# Mutating a nanobody against a Clostridium head-tail adaptor protein

Target, head-tail adaptor protein from Clostridium: MNDMKNRKINILHYVEYENELGETDKKLDYLVKNIWAYYRHATTKETQQAIIANTEVQAVFKINWRNDIDLDCIIEYNGKKYYITDIDDLEGYKSDLKITAYTKDNYNENN

Starting nanobody, numbered sequentially along the chain: QVQLVESGGGLVQPGRSLRLSCAASGYTITNKSLAWYRQAPGKQRELVASIINRYLINYADSVKGRFTISRDNGKNTVYLQMNSLKPEDTAVYYCNVGNGKYWGQGTQVTVSS

The predicted pose of the binder on its target:
Amino acid sequence: MNDMKNRKINILHYVEYENELGETDKKLDYLVKNIWAYYRHATTKETQQAIIANTEVQAVFKINWRNDIDLDCIIEYNGKKYYITDIDDLEGYKSDLKITAYTKDNYNENN
Amino acid sequence: QVQLVESGGGLVQPGRSLRLSCAASGYTITNKSLAWYRQAPGKQRELVASIINRYLINYADSVKGRFTISRDNGKNTVYLQMNSLKPEDTAVYYCNVGNGKYWGQGTQVTVSS
Repeated sequence: MNDMKNRKINILHYVEYENELGETDKKLDYLVKNIWAYYRHATTKETQQAIIANTEVQAVFKINWRNDIDLDCIIEYNGKKYYITDIDDLEGYKSDLKITAYTKDNYNENN
Repeated sequence: QVQLVESGGGLVQPGRSLRLSCAASGYTITNKSLAWYRQAPGKQRELVASIINRYLINYADSVKGRFTISRDNGKNTVYLQMNSLKPEDTAVYYCNVGNGKYWGQGTQVTVSS
């Protein structure tokens, strides 16, 4: 098993605020910065399963377990935002979270 | 042991509505991508609708404006509301959880005069 957490990522989440009209609105803010993660590109199977619904590049992150991340969170890594599609706690041992995510920055990086 | 049980299918006339349900057990749908696929005889399985979070909801062009996917994490259930049904919607409908990880057995939807 060669899943070394040797990449640094940030995680963003939406926070509520009251805008100038007195309405509740949302903005992105950092939930946590500079945490260690394993990173890889999605496999061909993983990419193909998403391709009909999306044409974006998919990736897999693994981080230490935590209870404050949900599908509305966004990973910031290597200058790109990755939108989370799935979080798996790997059978409930609370050691790692496997996060599947994609980036909308679709240029020739992964072709 | 993970089970996904679809229900709510049936035979209906064109223009009518059905609501499909997919109840999961042994696997929590919270923080998972959810989708409905369908397969008509002799055709490849196709994506009908997917929901990842409140910002990422996708529909096949052929069902946009007629179908609505939703989730109820408290009931561990995903739904597909199908309005204005057409004969071309006839298929077996499958729920999918975890971006291909788990599939239901399917529920038949038949739209016919």

All structures and binding effects described here are predicted by computation, and none has been measured.

## 1. N31D

N31D in CDR1 is disfavored by the calculation relative to the starting design. Asn31 packs against target Asp70, Leu71 and Ile87 and hydrogen-bonds to the backbones of the last two. The variant has no reliable pose, perhaps because its new carboxylate repels Asp70.

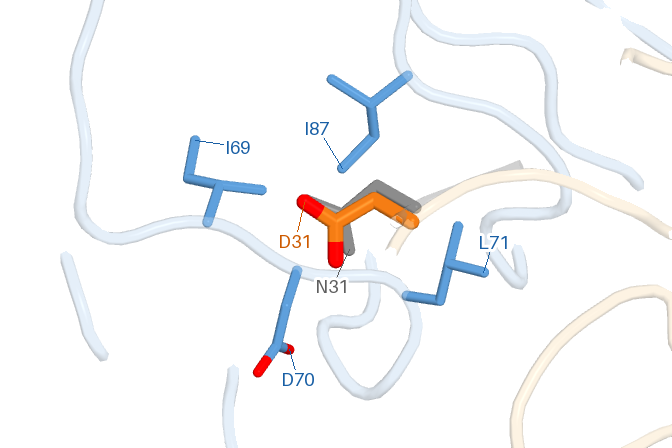
N31D laid onto the earlier pose, with the old side chain gray, the new one orange, and target Ile69, Asp70, Leu71 and Ile87 blue. Throughout, dashed lines are the polar contacts of just the one model drawn; the description keeps to bonds found in a majority of the models.

## 2. S50T

S50T in CDR2 leaves the prediction essentially unchanged, so the starting design remains the incumbent. Neither serine nor threonine steadily touches the target. Elsewhere, binder Tyr55 gains packing on target Lys26 and Asp72, while binder Lys101 loses its salt bridge to target Asp88.

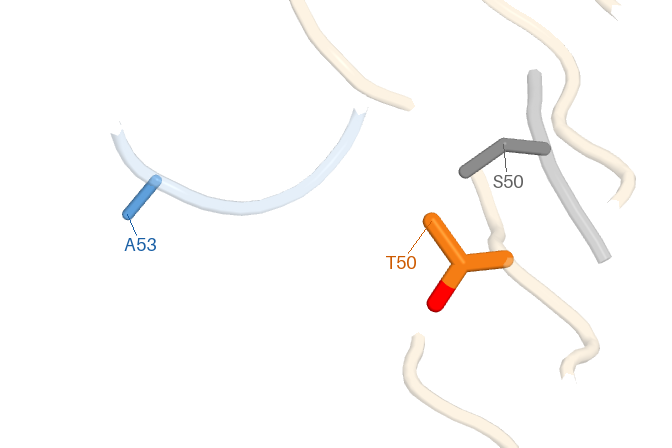
S50T, with target Ala53.

## 3. Y55F

Y55F comes out behind in the prediction. Tyr55, in CDR2, packs on target Tyr14, whereas the phenylalanine variant cannot be placed with confidence. Only the hydroxyl is removed, which suggests that a polar tip matters here.

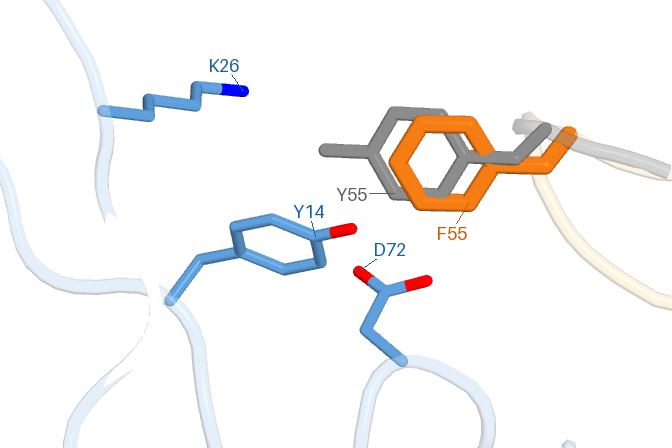
Y55F, with target Tyr14, Lys26 and Asp72.

## 4. N31H

The N31H variant is predicted to bind more weakly. No dependable pose replaces the contacts of Asn31 with target Asp70, Leu71 and Ile87. A rigid imidazole ring may fit poorly so close to the target's backbone.

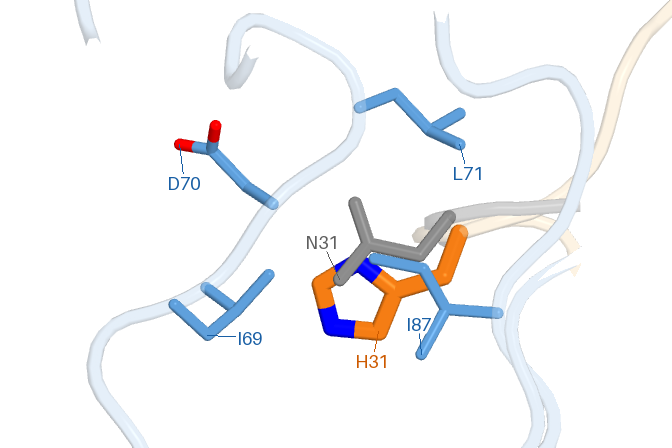
N31H, with target Ile69, Asp70, Leu71 and Ile87.

## 5. T30K

T30K in CDR1 is favored by the calculation and becomes the incumbent. Neither side chain makes a lasting target contact. Binder Tyr55 gains packing on target Lys26 and Asp72, and binder Lys101 loses its salt bridge, but S50T does the same without benefit. The contacts therefore leave the gain unexplained.

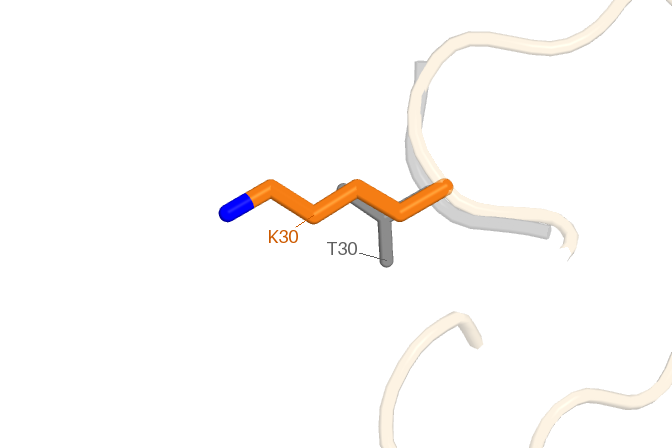
T30K, with no target residue close enough to draw.

## 6. I52L

With I52L, predicted binding is far weaker. Ile52, in CDR2, packs against target Ile51 and Thr85, and the leucine variant finds no convincing pose. The two side chains are equally large and similarly hydrophobic, so shape is the likely cause.

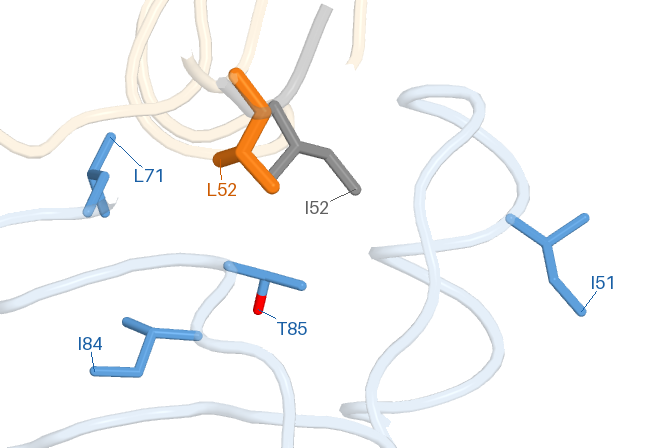
I52L, with target Ile51, Leu71, Ile84 and Thr85.

## 7. N99L

The calculation disfavors N99L in CDR3. Both asparagine and leucine only graze the target, but the pose shifts. Binder Ser33 loses a backbone hydrogen bond to target Thr85, and binder Tyr55 leaves target Lys26 and Asp72. The cost may thus be indirect.

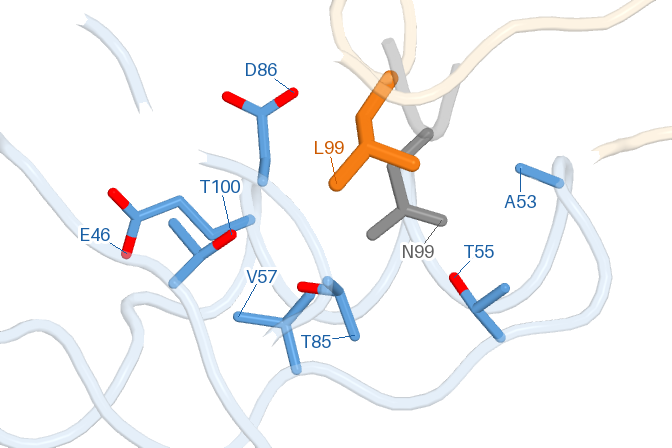
N99L, with target residues including Ala53, Val57, Thr85 and Asp86.

## 8. R54N

R54N falls far behind in the prediction. Arg54, in CDR2, forms a salt bridge with target Asp72, and the variant's placement is uncertain. Asparagine gives up both the charge and a long aliphatic stem, and this variant cannot show which loss matters.

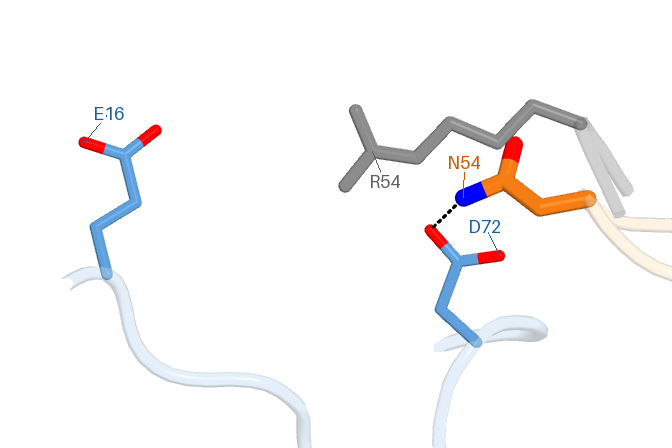
R54N, with target Glu16 and Asp72.

## 9. N31M

N31M is predicted to bind more tightly and is carried forward alongside T30K. Met31 keeps the packing and backbone hydrogen bond with target Ile87 but releases Asp70 and Leu71. As the pose shifts, binder Lys30 takes over, packing on target Asp70 and hydrogen-bonding to the backbones of Asn67 and Leu71. Binder Ser33 and Asn53 lose hydrogen bonds to target Thr85 and Leu71, respectively.

A flexible, nonpolar chain plausibly suits Ile87 better than a carboxylate or a stiff ring, although Asp and His were tested before Lys30 was present.

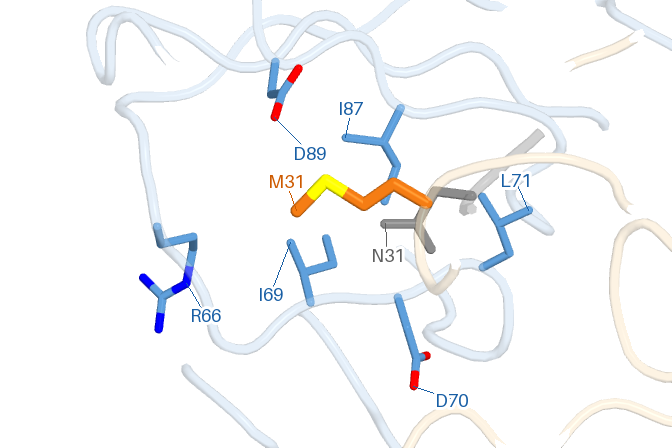
N31M, with target residues including Asp70, Leu71 and Ile87.

## 10. S33G

S33G in CDR1 comes out ahead in the prediction and joins the incumbent. Serine and glycine both just brush target Leu71, so the contacts offer no explanation. Glycine may let the loop settle more easily now that the hydrogen bonds to target Thr85 are gone.

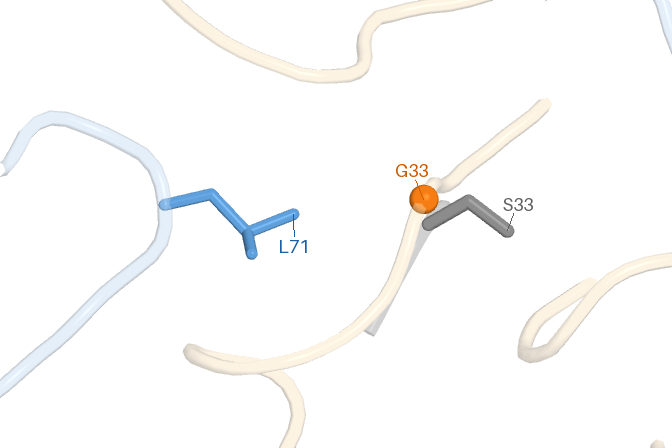
S33G, with target Leu71.

## 11. R54F

R54F makes little difference to the calculation and is not kept. In the current pose, Arg54 has no salt bridge. It packs on target Tyr14 and Asp72, hydrogen-bonds to Asp72 through its backbone, and lies near the like-charged target Lys26. Phenylalanine preserves the packing and the bond, so the charge appears dispensable here.

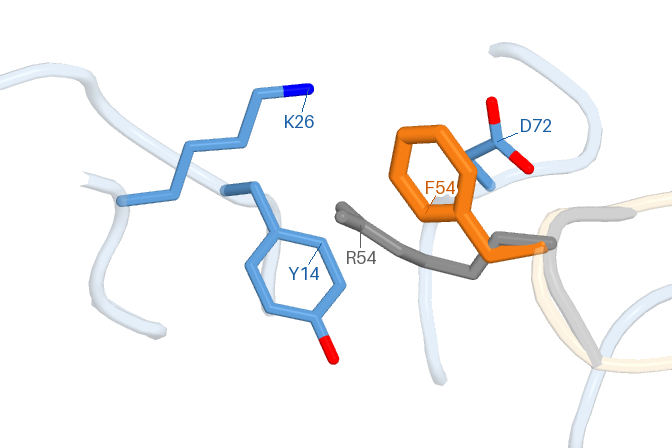
R54F, with target Tyr14, Lys26 and Asp72.

## 12. I52F

The calculation favors I52F, making this variant the incumbent. Ile52 now packs on target Thr55 and Thr85, while Phe52 keeps Thr55 and trades Thr85 for Asn54. A flat ring may lie well against this target loop. Leucine's poor showing, albeit in the earlier pose, suggests that hydrophobicity alone is not enough.

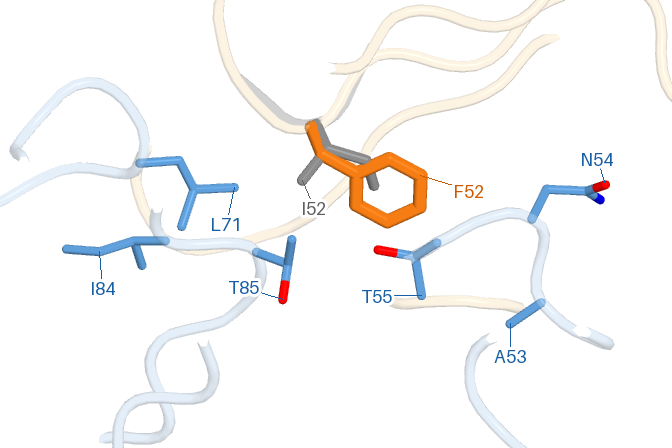
I52F, with target residues including Asn54, Thr55 and Thr85.

## 13. N99K

N99K is level with the incumbent in the prediction and is set aside. Neither asparagine nor lysine holds a contact with the target, so the added charge has no evident partner.

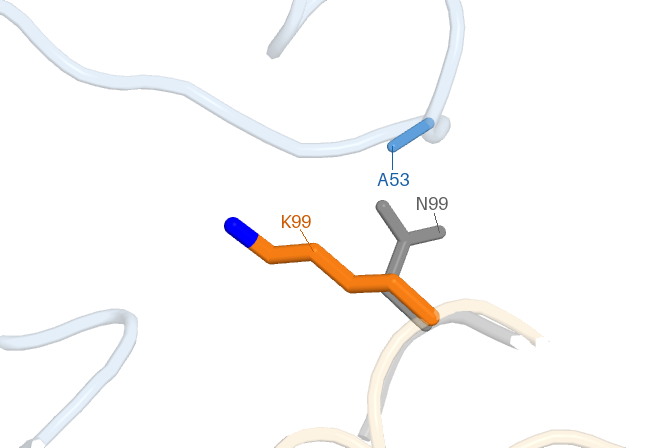
N99K, with target Ala53.

## 14. N53W

N53W in CDR2 is strongly disfavored by the calculation. Asn53 packs on target Leu71 and hydrogen-bonds to the backbone of Ile84, while the variant yields no trustworthy pose. The indole is probably too large for a spot where a small amide reaches the target's main chain.

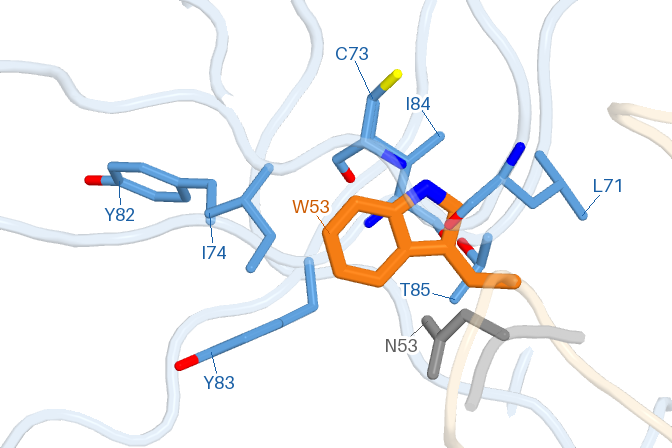
N53W laid onto the earlier pose, with target residues including Leu71, Tyr83 and Ile84.

## 15. N53Y

N53Y is predicted to bind far more weakly. Again, no clear pose replaces the contacts of Asn53 with target Leu71 and Ile84. Tyrosine can donate a hydrogen bond, but only from the far end of a ring, so size and geometry seem to be the obstacles.

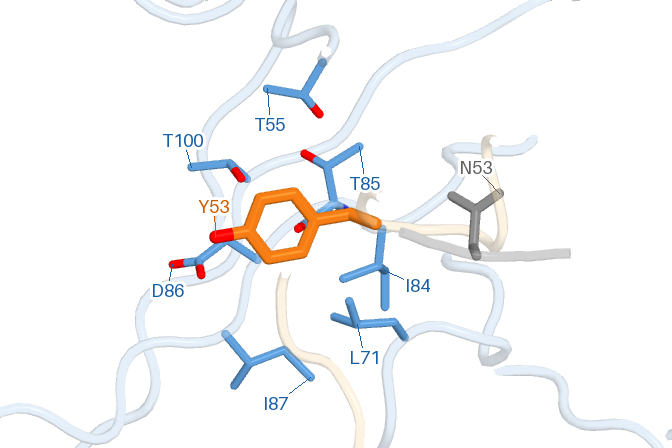
N53Y laid onto the earlier pose, with target residues including Leu71, Ile84 and Thr85.

## 16. R54L

For R54L the prediction is about even, and arginine stays. Leucine retains the packing on target Tyr14 and Asp72 and the backbone hydrogen bond to Asp72. Arg, Phe and Leu all offer nonpolar surface that Asn largely lacks. That could explain the pattern, though Asn was tested while the salt bridge still existed.

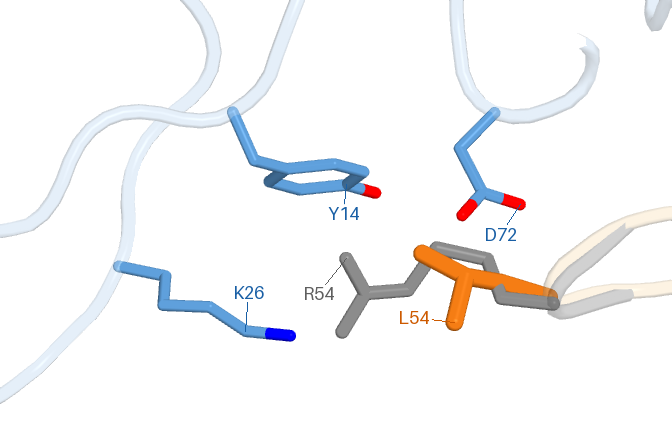
R54L, with target Tyr14, Lys26 and Asp72.

## What the target wants from a binder

The best design combines T30K, N31M, S33G and I52F. It has a confidently modelled interface and comes out far ahead of the start in the prediction.

Final nanobody: QVQLVESGGGLVQPGRSLRLSCAASGYTIKMKGLAWYRQAPGKQRELVASIFNRYLINYADSVKGRFTISRDNGKNTVYLQMNSLKPEDTAVYYCNVGNGKYWGQGTQVTVSS

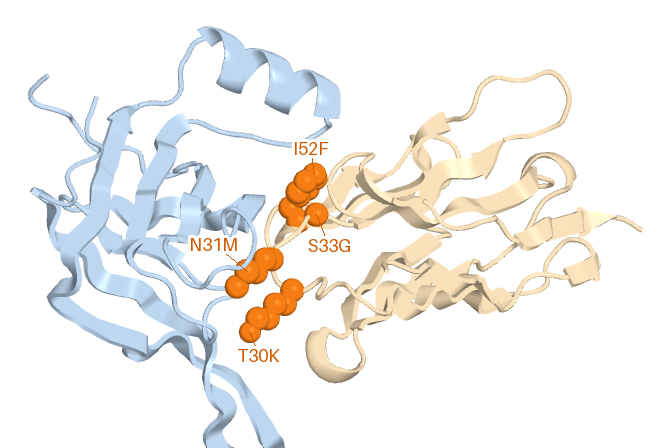
The final complex, with the target pale blue, the binder pale orange and the mutated side chains as orange spheres.

The predictions favor an interface carried by CDR1 and CDR2, with many hydrogen bonds to the target's backbone. In CDR1, they favor lysine at 30 against target Asn67, Asp70 and Leu71, flexible methionine at 31 against Ile87, and glycine at 33. Binder Lys32, never varied, adds a salt bridge to target Asp86.

In CDR2, they favor aromatic phenylalanine at 52 against target Asn54 and Thr55, and compact asparagine at 53 to reach the Ile84 backbone. Position 54 accepts arginine, phenylalanine or leucine, each able to pack on target Tyr14 and Asp72. Position 55 is better left as tyrosine, which in the final model hydrogen-bonds to target Tyr14 and packs on Tyr83.

The calculations argue most strongly against leucine at 52, large rings at 53 and asparagine at 54. They also disfavor aspartate or histidine at 31, phenylalanine at 55 and leucine at 99. Each preference comes from a particular background and may change when the pose shifts.